Q: The target is a tetratricopeptide repeat-containing protein from Nocardioides, and the sequence may cover only one domain of it. Repeats of this family are pairs of helices that often serve as docking surfaces for other proteins. The binder is an 84-residue minibinder.
Target sequence: MALDRARAASSPVALDWDASLLHNIGMVHADAGDHEAALVAFEEALEARMRIGDPARTRVARWMVGWTLRLLGETERARDIQRALKDELDAIGEVDPYVDEELALLGG
Starting binder sequence: DDDDVDDADLERRLRELGGIPLDLSPVSRIADPAERRRAFRRYVRRRLREMTPEEAEEARARPPAGDPEALARQLRYALRILRQ

Computed backbone of the complex, before any changes:
Amino acid sequence: MALDRARAASSPVALDWDASLLHNIGMVHADAGDHEAALVAFEEALEARMRIGDPARTRVARWMVGWTLRLLGETERARDIQRALKDELDAIGEVDPYVDEELALLGG
Amino acid sequence: DDDDVDDADLERRLRELGGIPLDLSPVSRIADPAERRRAFRRYVRRRLREMTPEEAEEARARPPAGDPEALARQLRYALRILRQ
């Protein structure tokens, strides 16, 4: 019992839940209009996703950072992130309408 | 809400699971806050209906996350959305 719990606590599932919690806290802050606090939480979620190594979920985490930066007026940083995501998606033959929408709002 | 799902039952189930960390990334990018909240509600309802008994048992047995305050904030947020 205790050994199984210790193994589960360090498992990829447990790490995924921690990353999801950080993302969810970012959503709480963004929904409240506190985009600075949202940015901190989304950056922590991105770091967690990068350690896990799931490319698709890591791209969403980067998108959330870029989205929040645009709302804070950090337009150049936001655009750089969304362009990098677009380049990555193009390289694998995928389309993400949310990236396209942000690039349109950012002037390309 | 158009689903006619019993909201009290969804809230009860969510509380019994201790406010498990839900991956909200599938709905987080919806731009309109009201639309995002509606999508969040549908997503939570779907996840709770689809959760296997094994997943539910694991969630109940899981030791507390490293930040119990973050879980509590998530639960309050989820319940607020479901009540709208």
What does the site look like, and how does the starting design sit on it?

A: The site is mostly helical. Target W17, L21, I25, M27 and V28 give it a greasy stretch, with V60, W63, M64 and Y98 forming another. Polar and charged residues lie among them: H23, N24, D18 and D31 on helices, and D96 in a loop. In the starting model, a binder loop from P21 to R29 carries many of the contacts. Helix 3 adds R62 against target W17, and helix 4 adds A70, L71, Q74 and Y77 along target L21, N24, I25, V28 and D31. Every structure and every ranking discussed here comes from computation; nobody has measured binding.

Q: Start in that loop. The first variant makes two changes, D23W and R29I. What do the old residues do?

A: Binder D23 forms a salt bridge with target R57. Binder R29 packs on target V60, W63, M64 and Y98 and forms a salt bridge with D96. The variant ranks far worse, and the reference stays as it was. The model no longer places the complex with confidence, so new contacts can't be read. Both changes remove a charge that had an opposite partner on the target, which probably hurts, but the pair can't be separated here.

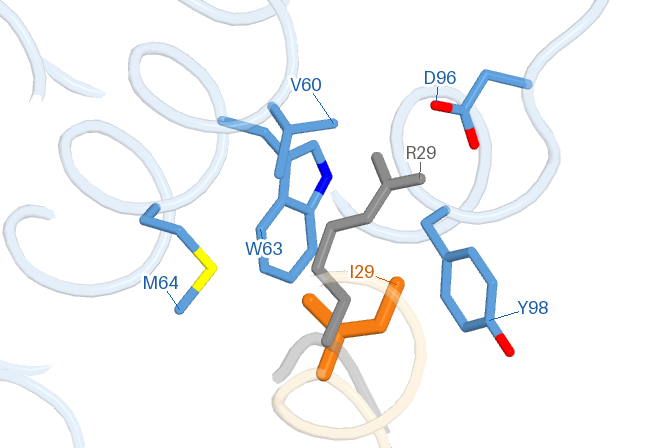
Close-up of R29I, with the old side chain gray, the new one orange, and target V60, W63, M64, D96 and Y98 blue. Dashes in these pictures mark polar contacts in a single prediction; the text follows the consensus of the predictions, so the two can differ.

Q: Next, a change in helix 1: V5E. Is that residue near the target?

A: No, binder V5 makes no steady target contact. Predicted binding is essentially unchanged, and the reference is kept. E5 doesn't reach the target either, which fits the flat result. Elsewhere, binder L71 loses its packing on target L21, without a visible cost in the ranking.

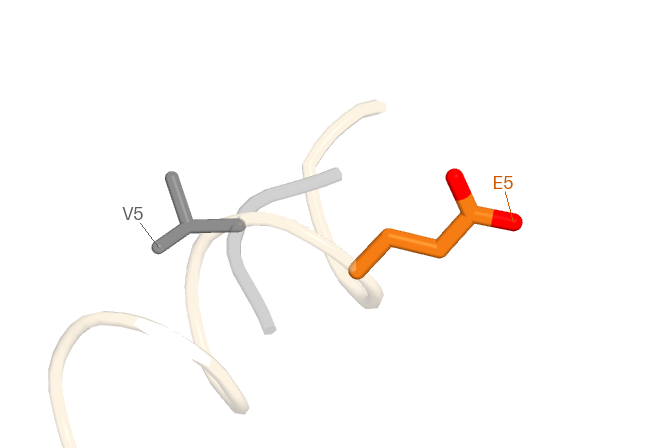
Close-up of V5E in helix 1, where no target residue is close enough to be drawn.

Q: What about R80L, towards the end of helix 4?

A: Binder R80 only grazes target D31. The calculation sees no real difference between this variant and the reference, which isn't replaced. L80 has no steady target contact. The arginine's touch was so light that there was probably little to lose.

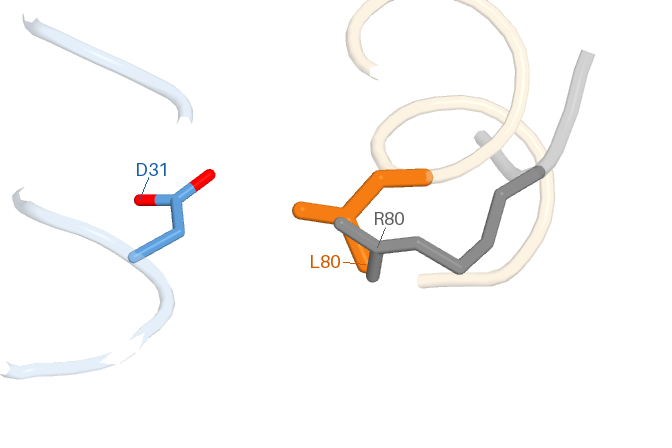
Close-up of R80L, with target D31 drawn.

Q: Back to the loop, with a single change, L24V. Both side chains are greasy, so what is at stake?

A: Binder L24 packs on target N24, and its backbone hydrogen-bonds to the same residue. The variant ranks worse, so L24 stays. Its pose isn't confident, and the fate of those contacts is unknown. Valine is greasy too but smaller, so the loss may be one of size rather than polarity.

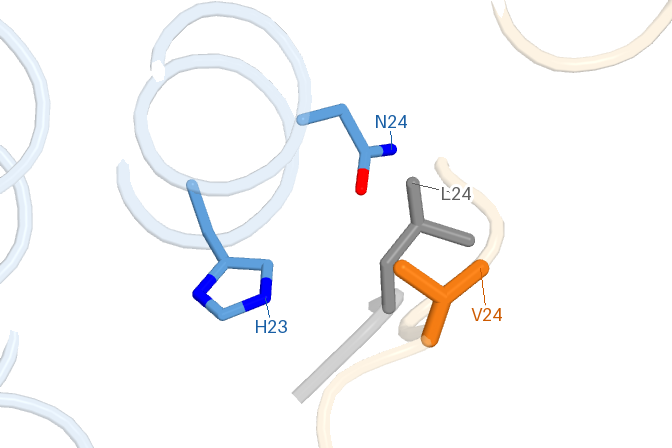
Close-up of L24V, with target H23 and N24 drawn.

Q: The same position changes again, now with a partner: L24Q and R62K. What does R62 add?

A: Binder R62, in helix 3, packs on target W17, while L24 has the contacts with target N24 just described. This variant is disfavored by the calculation, and neither change is carried forward. Again the model gives no pose to rely on. Glutamine is polar where leucine is greasy, which may not suit the spot, but this test can't divide the blame between the two changes.

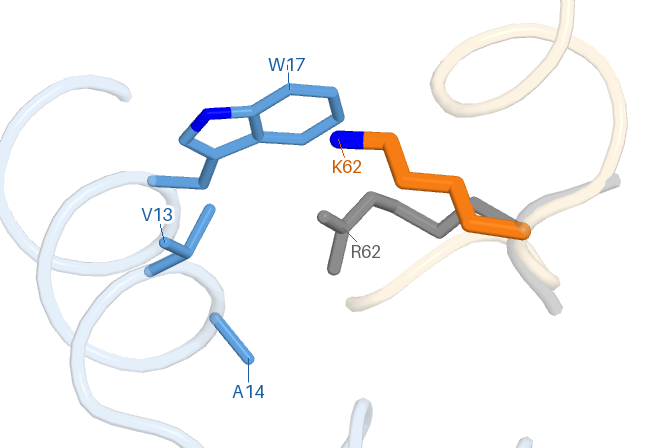
Close-up of R62K, the variant laid onto the earlier design's pose, with target V13, A14 and W17 drawn.

Q: Now R29I returns, paired with R36A in helix 2 instead of a change at D23. Does R36 touch the target?

A: Not steadily in this reference. Binder R29 still has its packing against target V60, W63, M64 and Y98 and its salt bridge with D96. Predicted binding is strongly reduced, and the reference is retained. The complex isn't modelled confidently. Isoleucine can offer grease but no charge for D96, a likely part of the problem, though R36A could contribute as well.

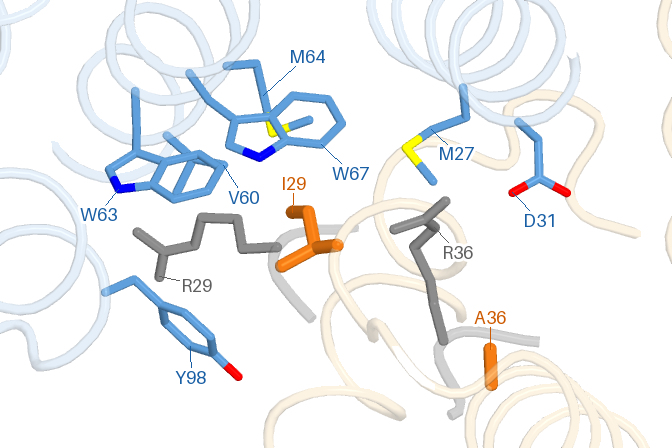
Close-up of R29I and R36A, the variant laid onto the earlier design's pose, with target M27, D31, V60, W63, M64, W67 and Y98 drawn.

Q: Two changes in helix 3 follow: E57R and P63I. Are these interface residues?

A: Neither binder E57 nor P63 makes a steady target contact. The variant ranks better and becomes the new reference, so R57 and I63 are both carried forward. They don't contact the target steadily themselves. Nearby, binder A59 now packs on target W17, while R29 gives up its packing on V60. Proline fits poorly inside helices, so its removal may help helix 3 hold its shape, but the contacts don't settle that or show which change matters.

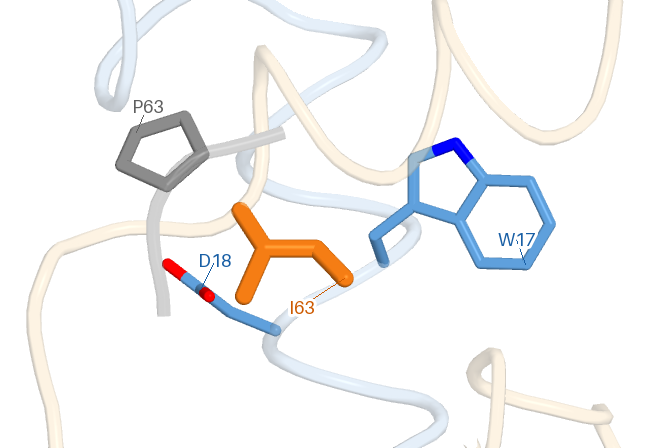
Close-up of P63I, the old binder laid onto the new pose, with target W17 and D18 drawn.

Q: With that reference, take R73Y in helix 4. What does the arginine touch?

A: Binder R73 just brushes target V28. The outcome is a near tie, so R73 stays. Y73 does pack on V28, as an aromatic ring can, but the whole pose shifts. Binder S28 gains target M64, R29 regains V60, and R36 forms a salt bridge with D31. Against that, P21 loses target L21, A70 loses I25, and Y77 loses D31. Gains and losses may roughly cancel.

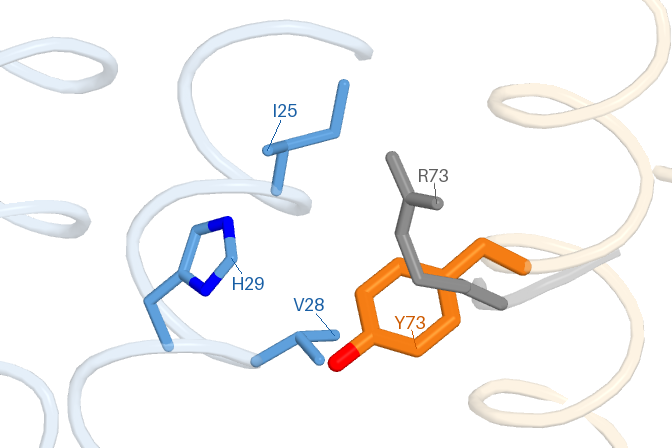
Close-up of R73Y, with target I25, V28 and H29 drawn.

Q: R29 again, this time alone and with its charge kept: R29K. Is a positive charge enough?

A: In this reference, binder R29 packs on target W63, M64 and Y98 and pairs with D96. The lysine variant ranks far worse, and R29 is kept. Its pose can't be trusted in detail. Since lysine carries the same charge, charge alone doesn't seem to be enough; arginine's larger, flatter end group may suit the aromatic surroundings better.

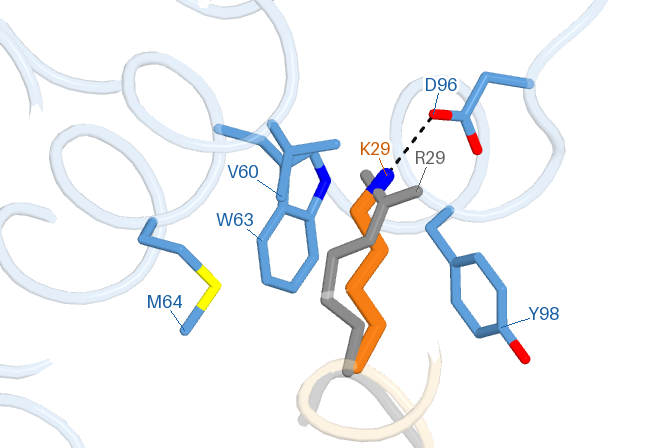
Close-up of R29K, with target V60, W63, M64, D96 and Y98 drawn.

Q: Now D23Q together with I30Y. Is D23 still paired with R57?

A: Its partner is now target R49, another arginine. Binder I30 only skims Y98. The calculation strongly disfavors this variant, and neither change is kept. No confident pose emerges. Glutamine is close to aspartate in polarity but has no negative charge to offer an arginine, a plausible weakness. I30Y came along, however, so its share is unknown.

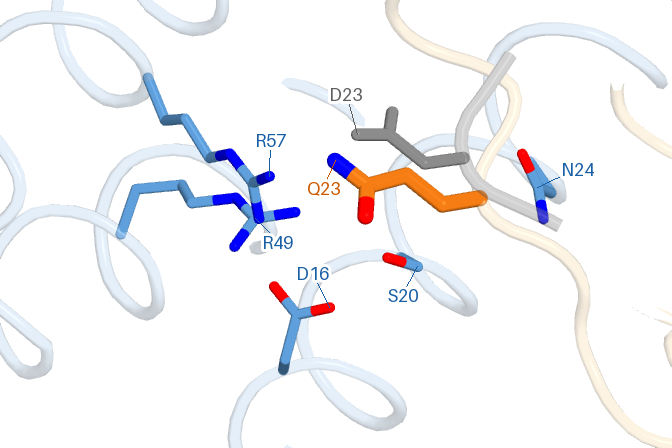
Close-up of D23Q, with target D16, S20, N24, R49 and R57 drawn.

Q: The next variant changes a loop glycine: G66T. What is there to begin with?

A: Binder G66 has no steady contact with the target. Predicted binding is greatly improved, and T66 joins the reference. The threonine comes near target W17 and L21, but only lightly. It adds a side chain where glycine has none, which may help, yet so slight a contact doesn't explain so large a gain.

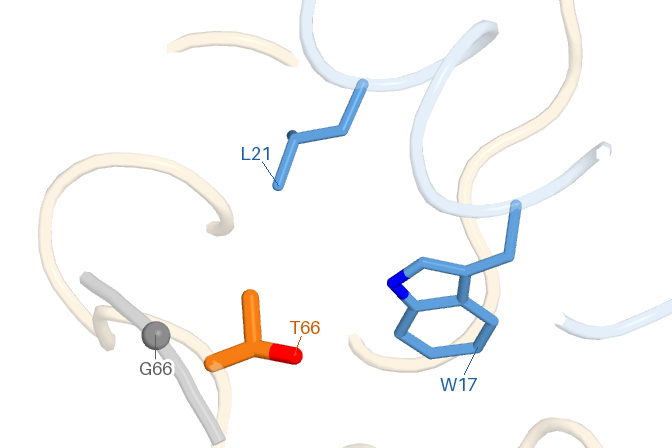
Close-up of G66T, with target W17 and L21 drawn.

Q: Two neighbors in helix 3 change next: E58A and A59L. What do they hold?

A: Binder E58 hydrogen-bonds to target S11, and A59 packs on W17. This variant ranks worse, and the reference keeps both original residues. A58 merely approaches target V13, while L59 still packs on W17. Alanine can't replace the lost hydrogen bond, a possible cause, but the bulkier leucine beside it hasn't been tested alone.

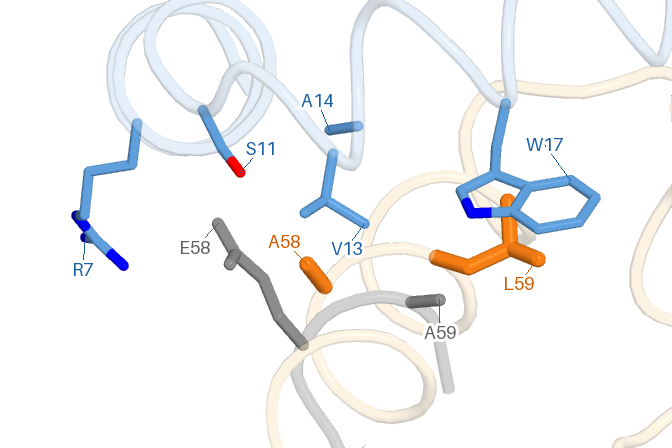
Close-up of E58A and A59L, with target R7, S11, V13, A14 and W17 drawn.

Q: And A78L in helix 4?

A: Binder A78 has no steady target contact. The variant ranks far better and becomes the reference, now carrying L78. The leucine doesn't touch the target either. The changes appear elsewhere: binder S28 packs on target M64, and R36 packs on M27 and forms a salt bridge with D31. R29 loses M64, and R80 loses a salt bridge with D31. Larger and greasier than alanine, L78 may pack better within the binder, but the target contacts can't confirm it.

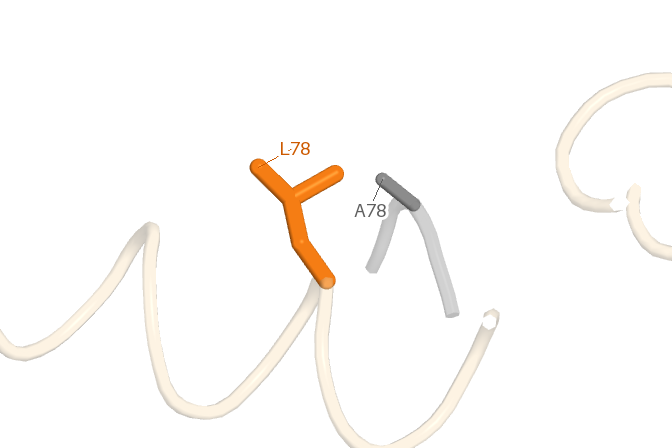
Close-up of A78L in helix 4, where no target residue is close enough to be drawn.

Q: R36 now has a role, then. What about R29N with R36K?

A: Binder R29 packs on target V60, W63 and Y98 and pairs with D96; R36 packs on M27 and pairs with D31. Predicted binding falls sharply, and both arginines stay. N29 still packs on W63 and Y98, but it loses V60 and the salt bridge. K36 just grazes M27, with no salt bridge to D31. Asparagine is shorter and uncharged, which probably costs something at 29; the share of R36K can't be told.

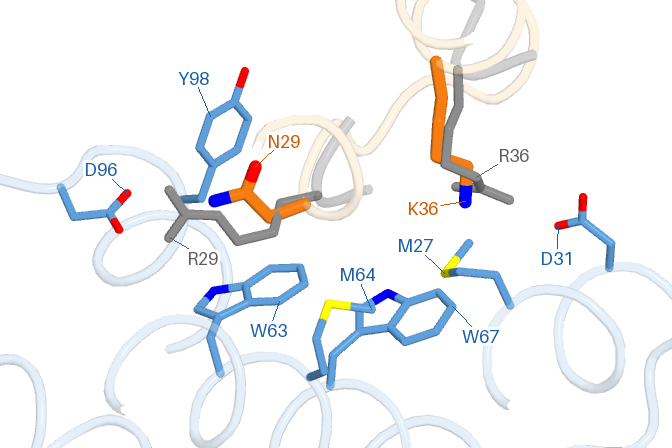
Close-up of R29N and R36K, with target M27, D31, W63, M64, W67, D96 and Y98 drawn.

Q: Suppose position 66 goes back to glycine: T66G. What does the threonine touch in this reference?

A: Binder T66 only lightly touches target L21. The variant ranks worse, so T66 remains. G66 makes no steady contact. Binder L71 gains packing on target L21, while R62 loses A14. Losing the side chain is the obvious difference, though why it matters this much isn't clear from the contacts.

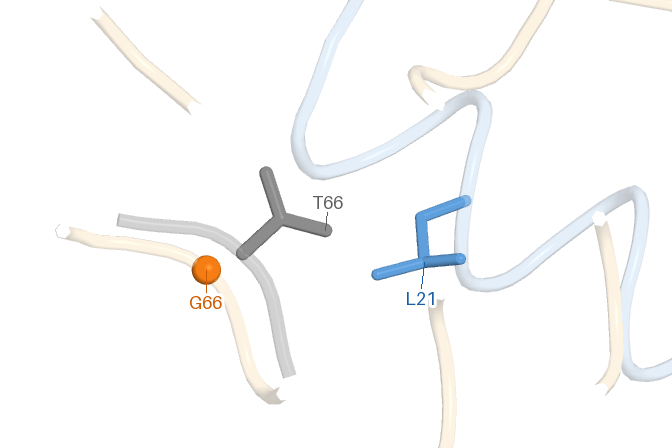
Close-up of T66G, with target L21 drawn.

Q: Next come L22I and, once more, R62K. What are the old contacts?

A: The backbone of binder L22 hydrogen-bonds to target N24. R62 packs on target A14 and W17 and forms a salt bridge with D18. The variant ranks about level with the reference, which is left alone. I22 keeps the backbone bond, as a swap between similar greasy side chains might allow. K62 keeps W17 but loses A14 and D18. Meanwhile binder E55 gains target V13, and T66 gains W17, which may offset the loss.

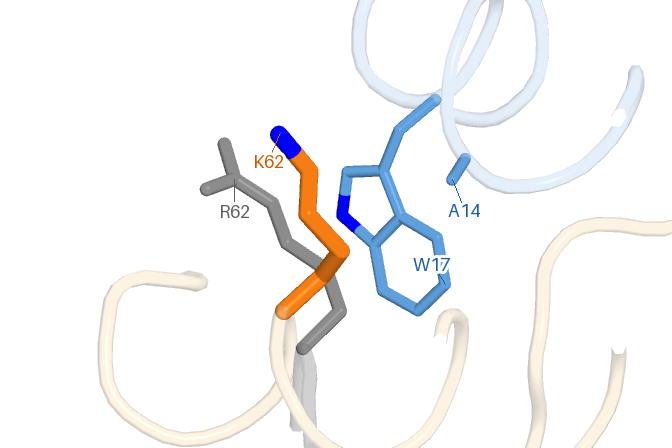
Close-up of R62K, the old binder laid onto the new pose, with target A14 and W17 drawn.

Q: R29H is a single change to an aromatic side chain. Could it suit W63 and Y98?

A: Binder R29 packs on target V60, W63 and Y98 and holds the salt bridge with D96. Histidine is disfavored by the calculation, and R29 stays. H29 keeps all three packing contacts but not the salt bridge, and binder A59 loses W17. So packing alone seems insufficient here; histidine is usually uncharged at neutral pH, a weaker match for D96.

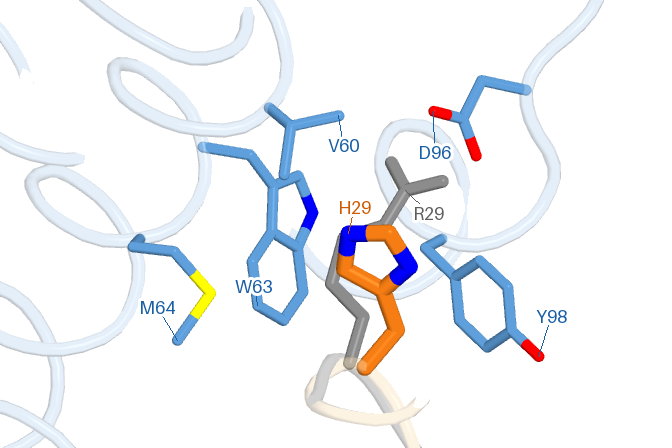
Close-up of R29H, with target V60, W63, M64, D96 and Y98 drawn.

Q: And P21A, at the start of the contact loop?

A: Binder P21 packs on target W17. The ranking barely moves, and the reference keeps its proline. A21 still packs on W17, so a small greasy side chain appears to do the same job.

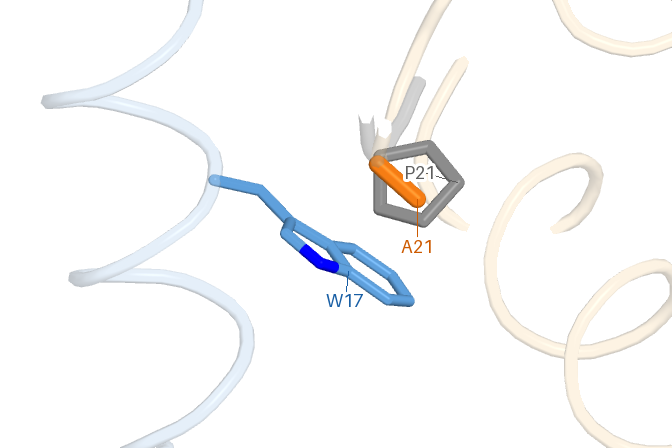
Close-up of P21A, with target W17 drawn.

Q: Which design is best overall, and how does it differ from the start?

A: It is the reference with E57R, P63I, G66T and A78L, and it ranks far better than the starting design. Its interface is modelled with confidence.
Final binder sequence: DDDDVDDADLERRLRELGGIPLDLSPVSRIADPAERRRAFRRYVRRRLREMTPEEAREARARIPATDPEALARQLRYLLRILRQ

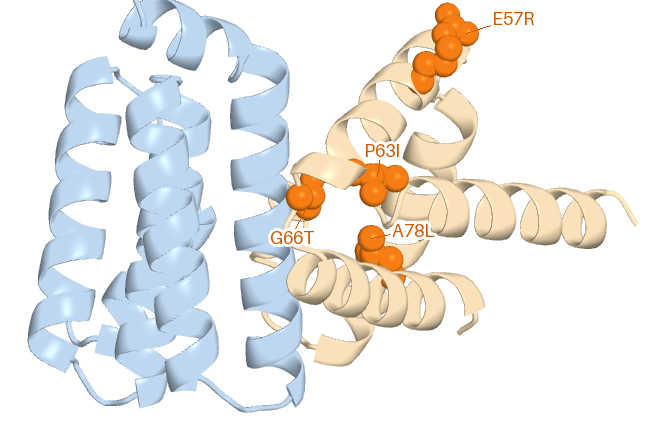
The whole final complex, target pale blue and binder pale orange, with the side chains that differ from the start as orange spheres.

Q: What does this target want from a binder, then?

A: The predictions favor arginine at binder position 29 most clearly. It combines packing on target V60, W63 and Y98 with a salt bridge to D96. Lysine and histidine each rank worse alone, and isoleucine and asparagine do so in company, so neither charge nor packing by itself seems enough.

Leucine is favored at 24, beside target N24: valine ranks worse alone, glutamine worse alongside R62K. Aspartate at 23 faces target arginines and is best kept, though both of its replacements came with another change. Keeping R36 near M27 and D31 is also sensible, with the same doubt. So is keeping E58 and A59, which were only changed together.

Around target W17, small or greasy side chains at 21 are tolerated, and R62K looks tolerable in the later reference. Threonine is preferred to glycine at 66 in both directions tested. Positions 5, 73 and 80 look more forgiving, at least for the changes tried.

Avoid stripping charge from residues paired with target D96 or the arginines, and don't assume a similar side chain will do. Look beyond the contacts too: L78 helps the prediction without touching the target, as does the pair R57 and I63.